Client: This site on a DUF2267 domain-containing protein from Rhodobacterales mixes greasy side chains with charged and polar groups, mostly on loops. How can a binder cover the former without stranding the latter away from water?

The target is MPMPWTFRHPGKEWTAFLDDIREIMDTPSSNVAYTAAEGVFAAFRARLSIQTALDFAQVLPSVPRALFVQGWRVADPLPWAGPDDYLAEVRALRADHNFVSDNAVEAVSYALHRALRPGDLDRALARIGPEAQAFWRLEGYAPEDLAPGIR

The starting 90-residue minibinder is NPELAKVRAQKPIVYAIMRIIKKMIDRLKAELARLKKKKKGGGDNDPEIQRIQAMIDQLKPILNALFVYHDYLEDLEEELEEEEEEEENQ

Folding the sequences together gives this model.
Amino acid sequence: MPMPWTFRHPGKEWTAFLDDIREIMDTPSSNVAYTAAEGVFAAFRARLSIQTALDFAQVLPSVPRALFVQGWRVADPLPWAGPDDYLAEVRALRADHNFVSDNAVEAVSYALHRALRPGDLDRALARIGPEAQAFWRLEGYAPEDLAPGIR
Amino acid sequence: NPELAKVRAQKPIVYAIMRIIKKMIDRLKAELARLKKKKKGGGDNDPEIQRIQAMIDQLKPILNALFVYHDYLEDLEEELEEEEEEEENQ
């Protein structure tokens, strides 16, 4: 059986993912884009039960999946919050050297929607619930804007 | 390690400069938005709006260059830390 695409071409997928984040955040820095992805994944993951987080990780491409579980310490789920709270958590990740822009959650959501097949993220989020849908919700994007860039 | 110490000293200085310029740009963008709300037609030909946009356009490339340089310093720091760990483990 051939390996899945995400294990054959992880570098291409990862580069495209960071490129999408950098575009939305209007920054040339891959390290800022990485920090945004790490922080947004950590904020989202913190609200999920262990099984729900593992189920969600299964829909991710291989490198984002690895990032999603990186540094994870198992704990009781935090309550869902609001956009300002999530952004504050992202910025706290490297508080002394963090240049993540205010639209970091939007940028990571944009990149993640484009990294998956159309509708896959929305279906995964619907299985979790309305707070998860709200976390990743994009406004002002047409479906063609979210079509994969290199797949 | 004197080269690692130089990089560690430079990073916070570059970061501080980046923060100052980012704040300048953010303030200019906020003032631009405020003026555009006050002007009929969005103020495309308003000299004050044009001046503020020109200031943003001058600062953005400087900030972008500093982002690239800061990324370089982070990459160099990681490389030097790995070299130091390898020497300690021999």
């Amino acid at each position: 059986m051939p390996m899945p695409w995400t294990f054959r071409h992880p570098g291409k997928e990862w580069t495209a993912f960071l490129d999408d984040i950098r575009e939305i955040m209007d920054t040339p820095s891959s390290n800022v884009a990485y920090t945004a992805a790490e922080g947004v994944f950590a904020a989202f993951r913190a609200r999920l039960s262990i099984q729900t987080a593992l189920d969600f990780a299964q829909v991710l491409p291989s490198v984002p999946r690895a990032l999603f579980v990186q540094g994870w310490r198992v704990a009781d789920p935090l309550p869902w919050a609001g956009p300002d709270d999530y952004l504050a958590e992202v910025r706290a990740l490297r508080a002394d050297h963090n240049f993540v822009s205010d639209n970091a959650v939007e940028a990571v959501s944009y990149a993640l929607h484009r990294a998956l097949r159309p509708g896959d993220l929305d279906r995964a989020l619907a299985r979790i619930g309305p707070e998860a849908q709200a976390f990743w919700r994009l406004e002002g994007y047409a479906p063609e804007d979210l079509a994969p860039g290199i797949r | 390690n004197p080269e690692l110490a130089k990089v560690r000293a430079q990073k916070p200085i570059v970061y501080a400069i980046m923060r100052i310029i980012k704040k300048m740009i953010d303030r200019l963008k906020a003032e631009l938005a405020r003026l555009k709300k006050k002007k009929k037609g969005g103020g495309d030909n308003d000299p004050e709006i044009q001046r503020i946009q020109a200031m943003i356009d001058q600062l953005k490339p400087i900030l972008n260059a500093l982002f690239v340089y800061h990324d370089y310093l982070e990459d160099l720091e990681e490389e030097l830390e790995e070299e130091e760990e390898e020497e300690e483990n021999q």

Consultant: Initially, the binder's first helix lies against the target's Asp96 to Phe99 loop, while its second runs along the target's Asp26 to Val32. All structures and effects of sequence changes here are inferred by computation, not measured. Each mutant is compared with its parent, the best design so far.

Client: What happens to binding with Lys11Glu in the first helix and Lys60Arg, Val68Ile and Asp71Val in the second?

Consultant: It likely goes down, and no reliable pose emerges. Valine cannot replace the hydrogen bonds from Asp71 to the target's Ser29 and Ser30, which may explain it, though the other edits could contribute.

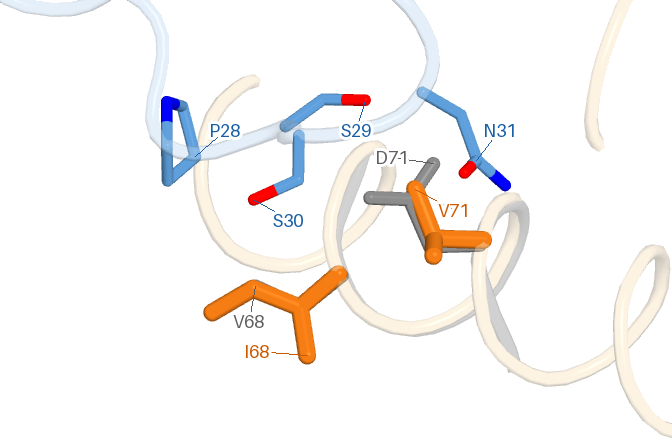
Asp71Val and Val68Ile laid onto the parent's pose near target Pro28 to Asn31, with old side chains gray, new ones orange and target residues blue. Throughout, dashed lines are the polar contacts of just the one model drawn; the discussion ignores those that don't recur across predictions.

Client: What is the expected affinity change for Lys22Phe with Lys38Glu, both in the first helix?

Consultant: An increase, so this becomes the parent. Lys22 rested on the target's Phe99, while phenylalanine also reaches Val100, plausibly a better match for that greasy patch. The pose shifts, and the binder's Asp26 gains a salt bridge to the target's Arg91. Position 38 makes no lasting contact, but its effect is not isolated.

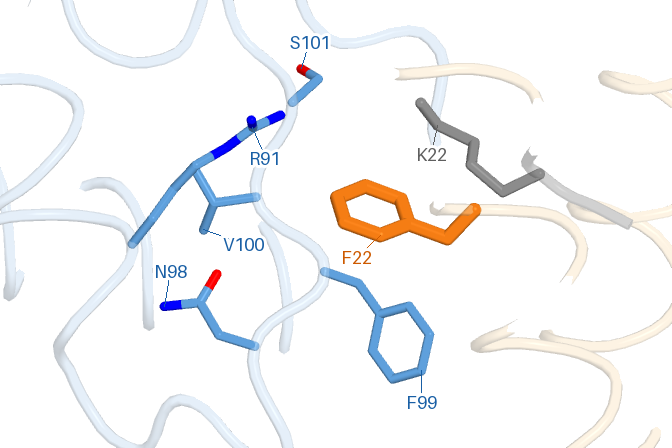
Lys22Phe beside target Phe99 and Val100.

Client: Do Tyr15Phe, Arg19Lys, Lys60Glu and Glu74Thr together hurt or help?

Consultant: They are predicted to hurt greatly, leaving the placement uncertain. In the first helix, Tyr15 and Arg19 hydrogen-bonded to the target's backbone from Ala95 to His97. Phenylalanine lacks the hydroxyl, and lysine offers fewer donors. Glu60 would also bring negative charge toward the target's Asp26.

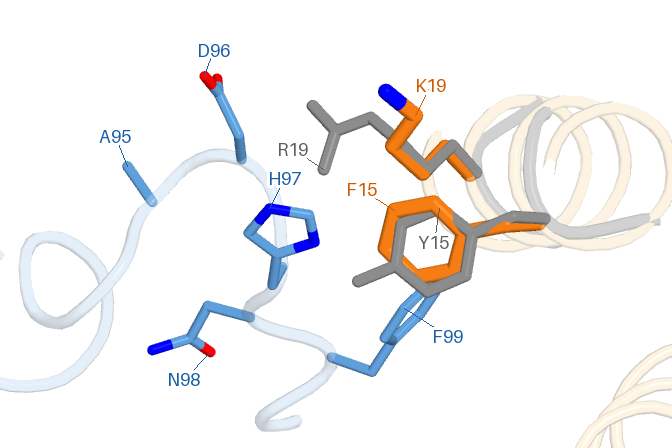
Arg19Lys and Tyr15Phe laid onto the parent's pose near target Ala95 to Phe99.

Client: What happens with Tyr15Ser, Arg19Ser, Phe22Trp and Phe67Lys?

Consultant: Binding likely falls sharply, with no convincing pose. All these positions touched the target's Phe99. The serines are probably too short to cover it, tryptophan adds bulk, and lysine puts charge on a nonpolar surface.

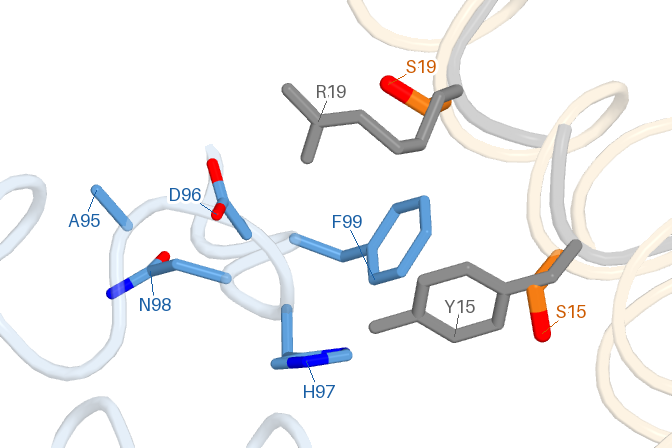
Arg19Ser and Tyr15Ser laid onto the parent's pose near target Ala95 to Phe99.

Client: What affinity change is expected for Phe67Leu alone, in the second helix?

Consultant: An increase, and it is carried forward. Leucine keeps the ring's contacts with the target's Pro28, Ser29 and Phe99 but gives up Val32. The binder's Asp71 gains hydrogen bonds to the target's Ser29 and Asn31, so a smaller hydrophobic group may let the helix settle better.

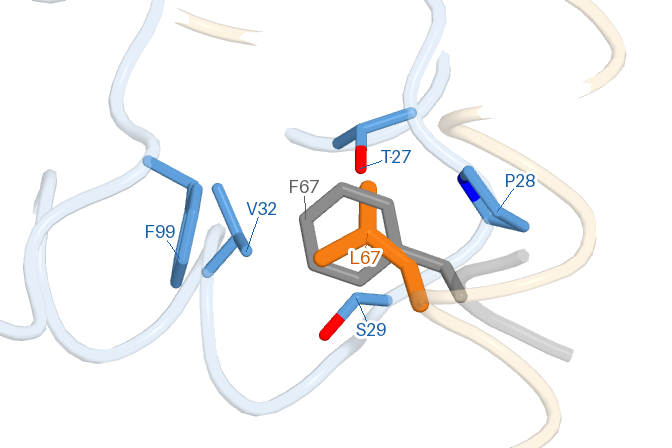
Phe67Leu among target Pro28, Ser29, Val32 and Phe99.

Client: Do Arg19Tyr, Phe22Met, Asn64Arg and Leu67Ile hurt or help?

Consultant: They hurt badly in the prediction, which finds no dependable pose. Tyrosine cannot keep Arg19's salt bridge to the target's Asp96. Long arginine and beta-branched isoleucine may also fit poorly where Asn64 and Leu67 met the target's Pro28.

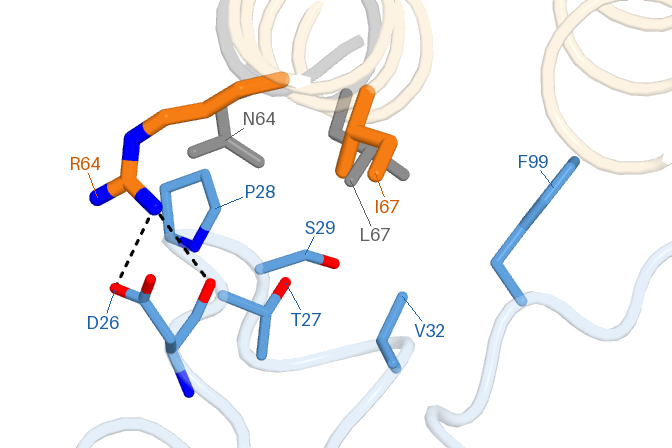
Leu67Ile and Asn64Arg near target Pro28, Ser29 and Phe99.

Client: What happens to binding with Asp26Glu in the binder's first helix?

Consultant: It likely stays put, and the parent stands. Either acid pairs with the target's Arg91. The longer glutamate also sits near the target's like-charged Asp102, and the binder's Phe22 loses touch with the target's Val100, so extra reach seems to buy nothing.

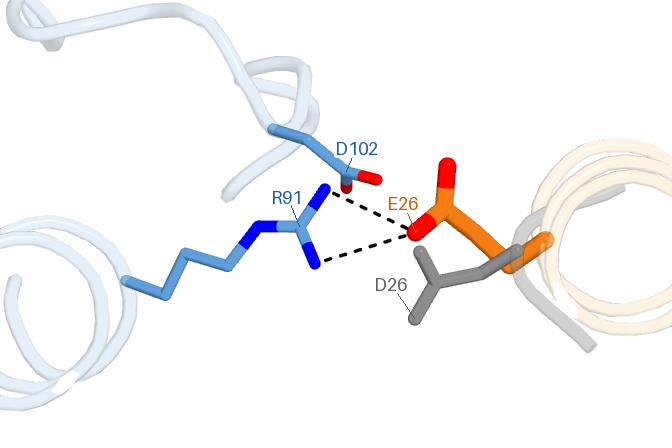
Asp26Glu beside target Arg91 and Asp102.

Client: What is the expected affinity change for Tyr15Asn?

Consultant: An increase, giving a new parent. Tyrosine lay against the target's Asp96, His97 and Phe99. Asparagine keeps the hydrogen bond to the Asp96 backbone and the Phe99 contact, and adds a hydrogen bond to His97. A compact amide, both donor and acceptor, appears to suit this polar loop.

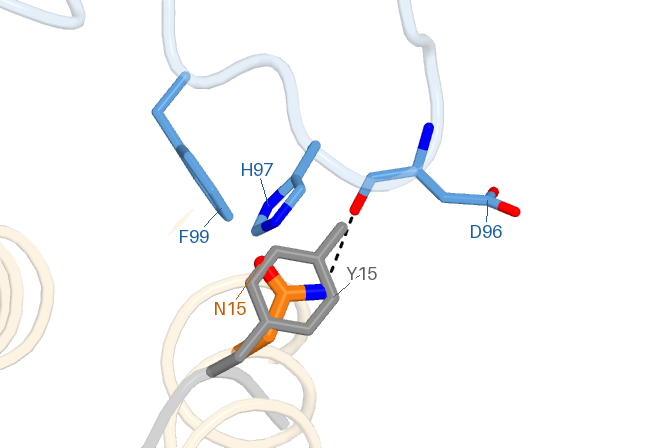
Tyr15Asn beside target Asp96, His97 and Phe99.

Client: Does Gly41Pro, in the binder's loop, with Asn64Asp in its second helix, hurt or help?

Consultant: The pair is predicted to hurt greatly, and the binder takes a different pose. Asn64 leaned on the target's Pro28, whereas aspartate has no stable partner. Charge may be unwelcome there, although proline could also reshape the loop, which touches the target in neither design.

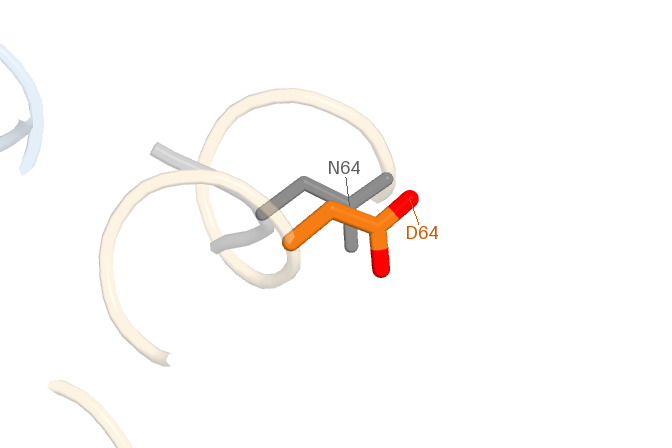
Asn64Asp with the old binder laid onto the new pose, and no target residue near enough to draw.

Client: What happens when Asn64Asp comes with Asn15Tyr instead?

Consultant: Binding likely drops steeply, with no trustworthy pose. Tyr15 reverses a favorable edit, but earlier parents docked with it, so suspicion falls more on Asp64, which the previous mutant shares.

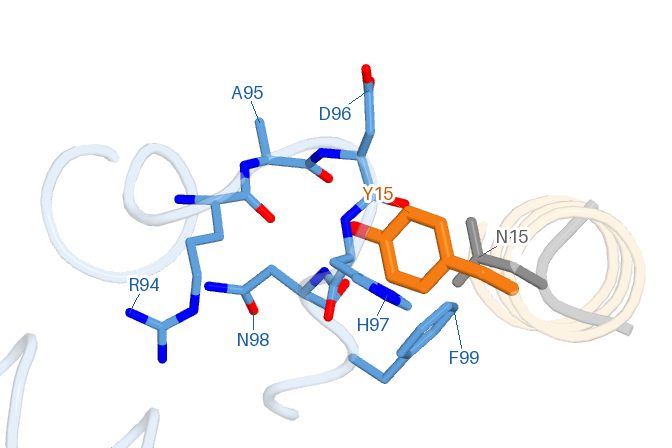
Asn15Tyr laid onto the parent's pose near target Asp96, His97 and Phe99.

Client: What affinity change is expected for Asn15Ser, Arg19Leu, Lys60Asn and Asn64Pro?

Consultant: A large decrease, without a settled pose. The salt bridges from Arg19 to the target's Asp96 and from Lys60 to the target's Asp26 both need the positive charges removed here. Proline may also kink the second helix.

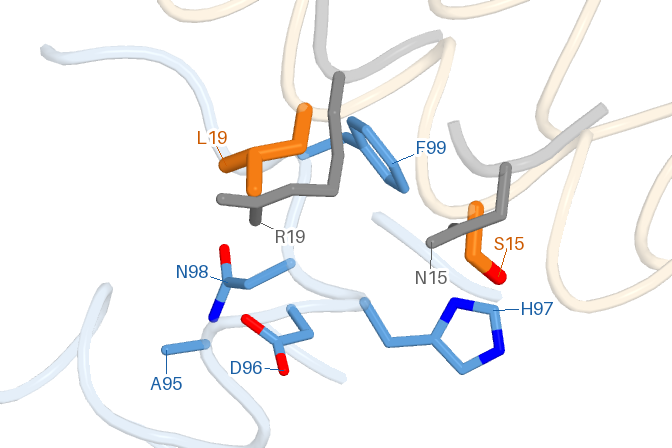
Arg19Leu and Asn15Ser laid onto the parent's pose near target Ala95 to Phe99.

Client: Do Asn15Thr and Asp71Asn hurt or help?

Consultant: They are predicted to hurt severely, and docking becomes uncertain. Threonine may not reach the target's Asp96 and His97 as Asn15 did. Asn71 swaps an acceptor oxygen for a donor group, possibly upsetting the bonds to the target's Ser29 and Asn31. Either could be responsible.

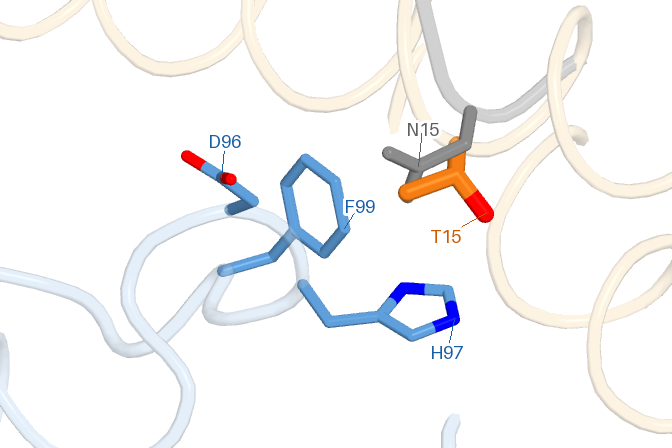
Asn15Thr laid onto the parent's pose near target Asp96, His97 and Phe99.

Client: What happens to binding with Leu67Gln and Glu74Lys, both in the second helix?

Consultant: It likely goes far down, with no clear placement. Glu74 had no persistent contact in this parent, so the likelier cause is a polar amide replacing leucine against the target's Pro28 and Phe99.

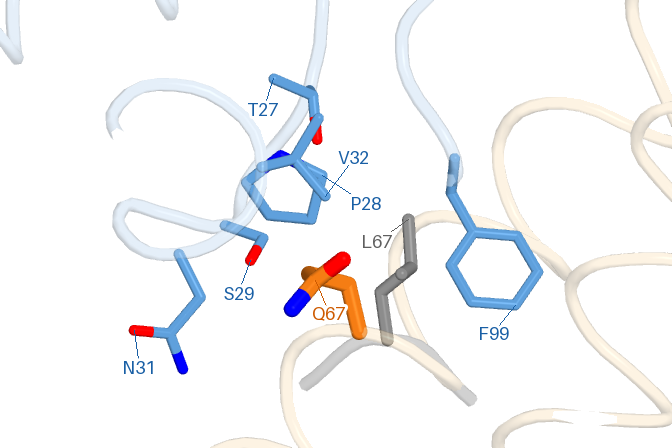
Leu67Gln laid onto the parent's pose near target Pro28 and Phe99.

Client: What is the expected affinity change for Met18Pro, Arg19Glu, Phe22Lys and Asn64His?

Consultant: A large decrease, with no credible pose. Proline probably disturbs the first helix where it meets the target's Phe99, glutamate would repel the target's Asp96, and Lys22 gives up the aromatic packing. Their shares cannot be separated.

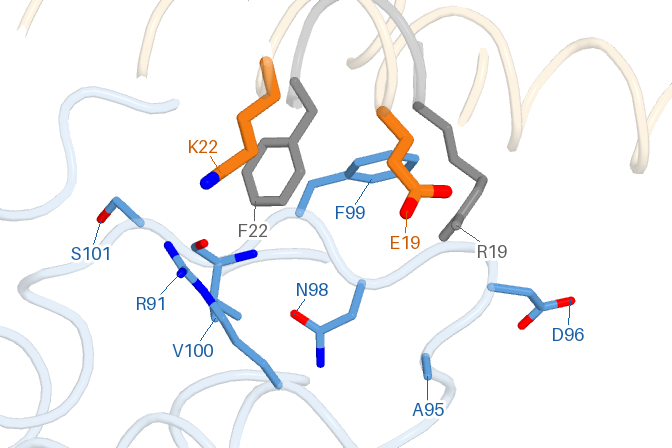
Phe22Lys and Arg19Glu near target Asp96, Phe99 and Val100.

Client: Do Phe22Tyr and Lys60Met hurt or help?

Consultant: They likely hurt a great deal, leaving the pose unresolved. Methionine can make neither Lys60's salt bridge to the target's Asp26 nor its hydrogen bond to that backbone. Tyrosine may also bury a hydroxyl where Phe22 met the target's Arg91, Phe99 and Val100.

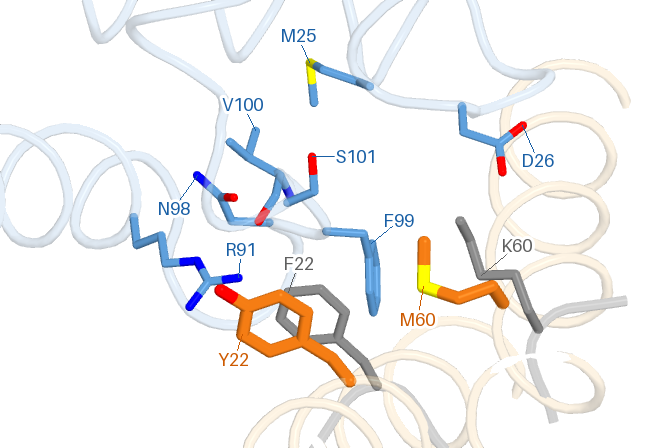
Phe22Tyr and Lys60Met laid onto the parent's pose near target Asp26, Phe99 and Val100.

Client: What happens with Pro12Glu and Met18Ala in the first helix, plus Ile49Val and Met55Gln in the second?

Consultant: Binding likely goes up, making this the parent. Alanine still touches the target's Phe99, as methionine did. Glu12 only grazes the target's His97, and positions 49 and 55 stay off the interface. Asp71 gains packing on the target's Ser29, but Asn15 loses its hydrogen bond to the target's His97. The contacts do not explain the gain, though removing proline might steady the helix.

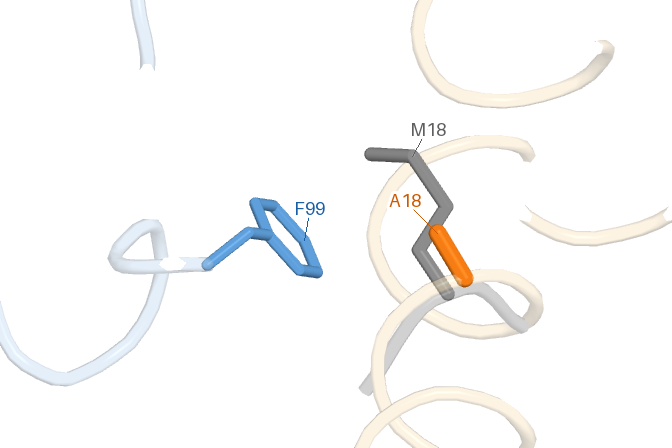
Met18Ala beside target Phe99.

Client: What affinity change is expected for Arg19Ile, Leu67Ala, His70Gln and Glu74Val?

Consultant: A large decrease. Isoleucine still lies against the target's Asp96 and Phe99 but loses arginine's hydrogen bonds to that loop's backbone. Ala67 no longer reaches the target's Phe99, Val74 drops a hydrogen bond to Asn31, and Gln70 loses a faint touch on His97. Packing at 19 apparently cannot offset these combined losses.

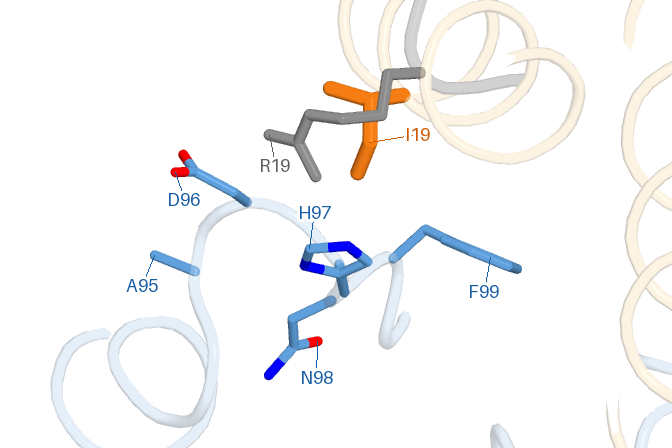
Arg19Ile beside target Ala95 to Phe99.

Client: Which design is best overall?

Consultant: The one carrying Pro12Glu, Tyr15Asn, Met18Ala, Lys22Phe, Lys38Glu, Ile49Val, Met55Gln and Phe67Leu. It is predicted to bind far better than the start, with a confidently modelled interface.

Its sequence is NPELAKVRAQKEIVNAIARIIFKMIDRLKAELARLKKEKKGGGDNDPEVQRIQAQIDQLKPILNALLVYHDYLEDLEEELEEEEEEEENQ

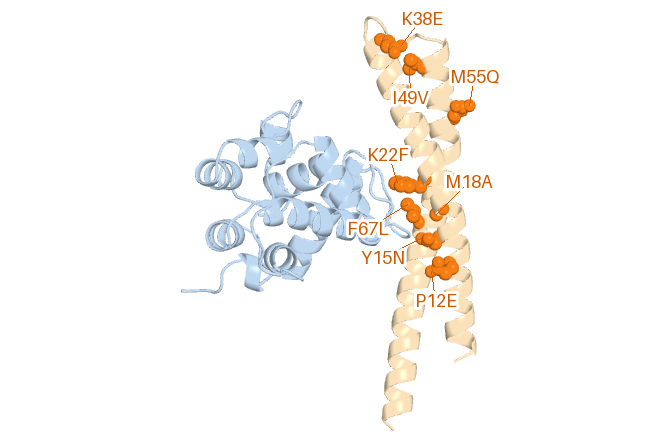
The final complex, with the target pale blue, the binder pale orange and side chains that differ from the start as orange spheres.

Client: So what does this target want from a binder?

Consultant: The predictions favor hydrophobic cover for the target's Phe99, from the binder's Phe22 and Leu67, with alanine sufficing at 18. Around it they favor polar partners: the binder's Asn15 and Arg19 for the loop around the target's Asp96, Lys60 for the target's Asp26, an acid at 26 for the target's Arg91, and Asp71 for the target's Ser29 to Asn31. The binder's neutral Asn64 and Val68 cover the target's Pro28.

They disfavor aspartate at 64, polar side chains at 67, proline within the contact helices, and replacing Arg19, Lys60 or Asp71. Those warnings come from combined edits, so they are less certain than the individually modelled preferences for leucine at 67 and asparagine at 15.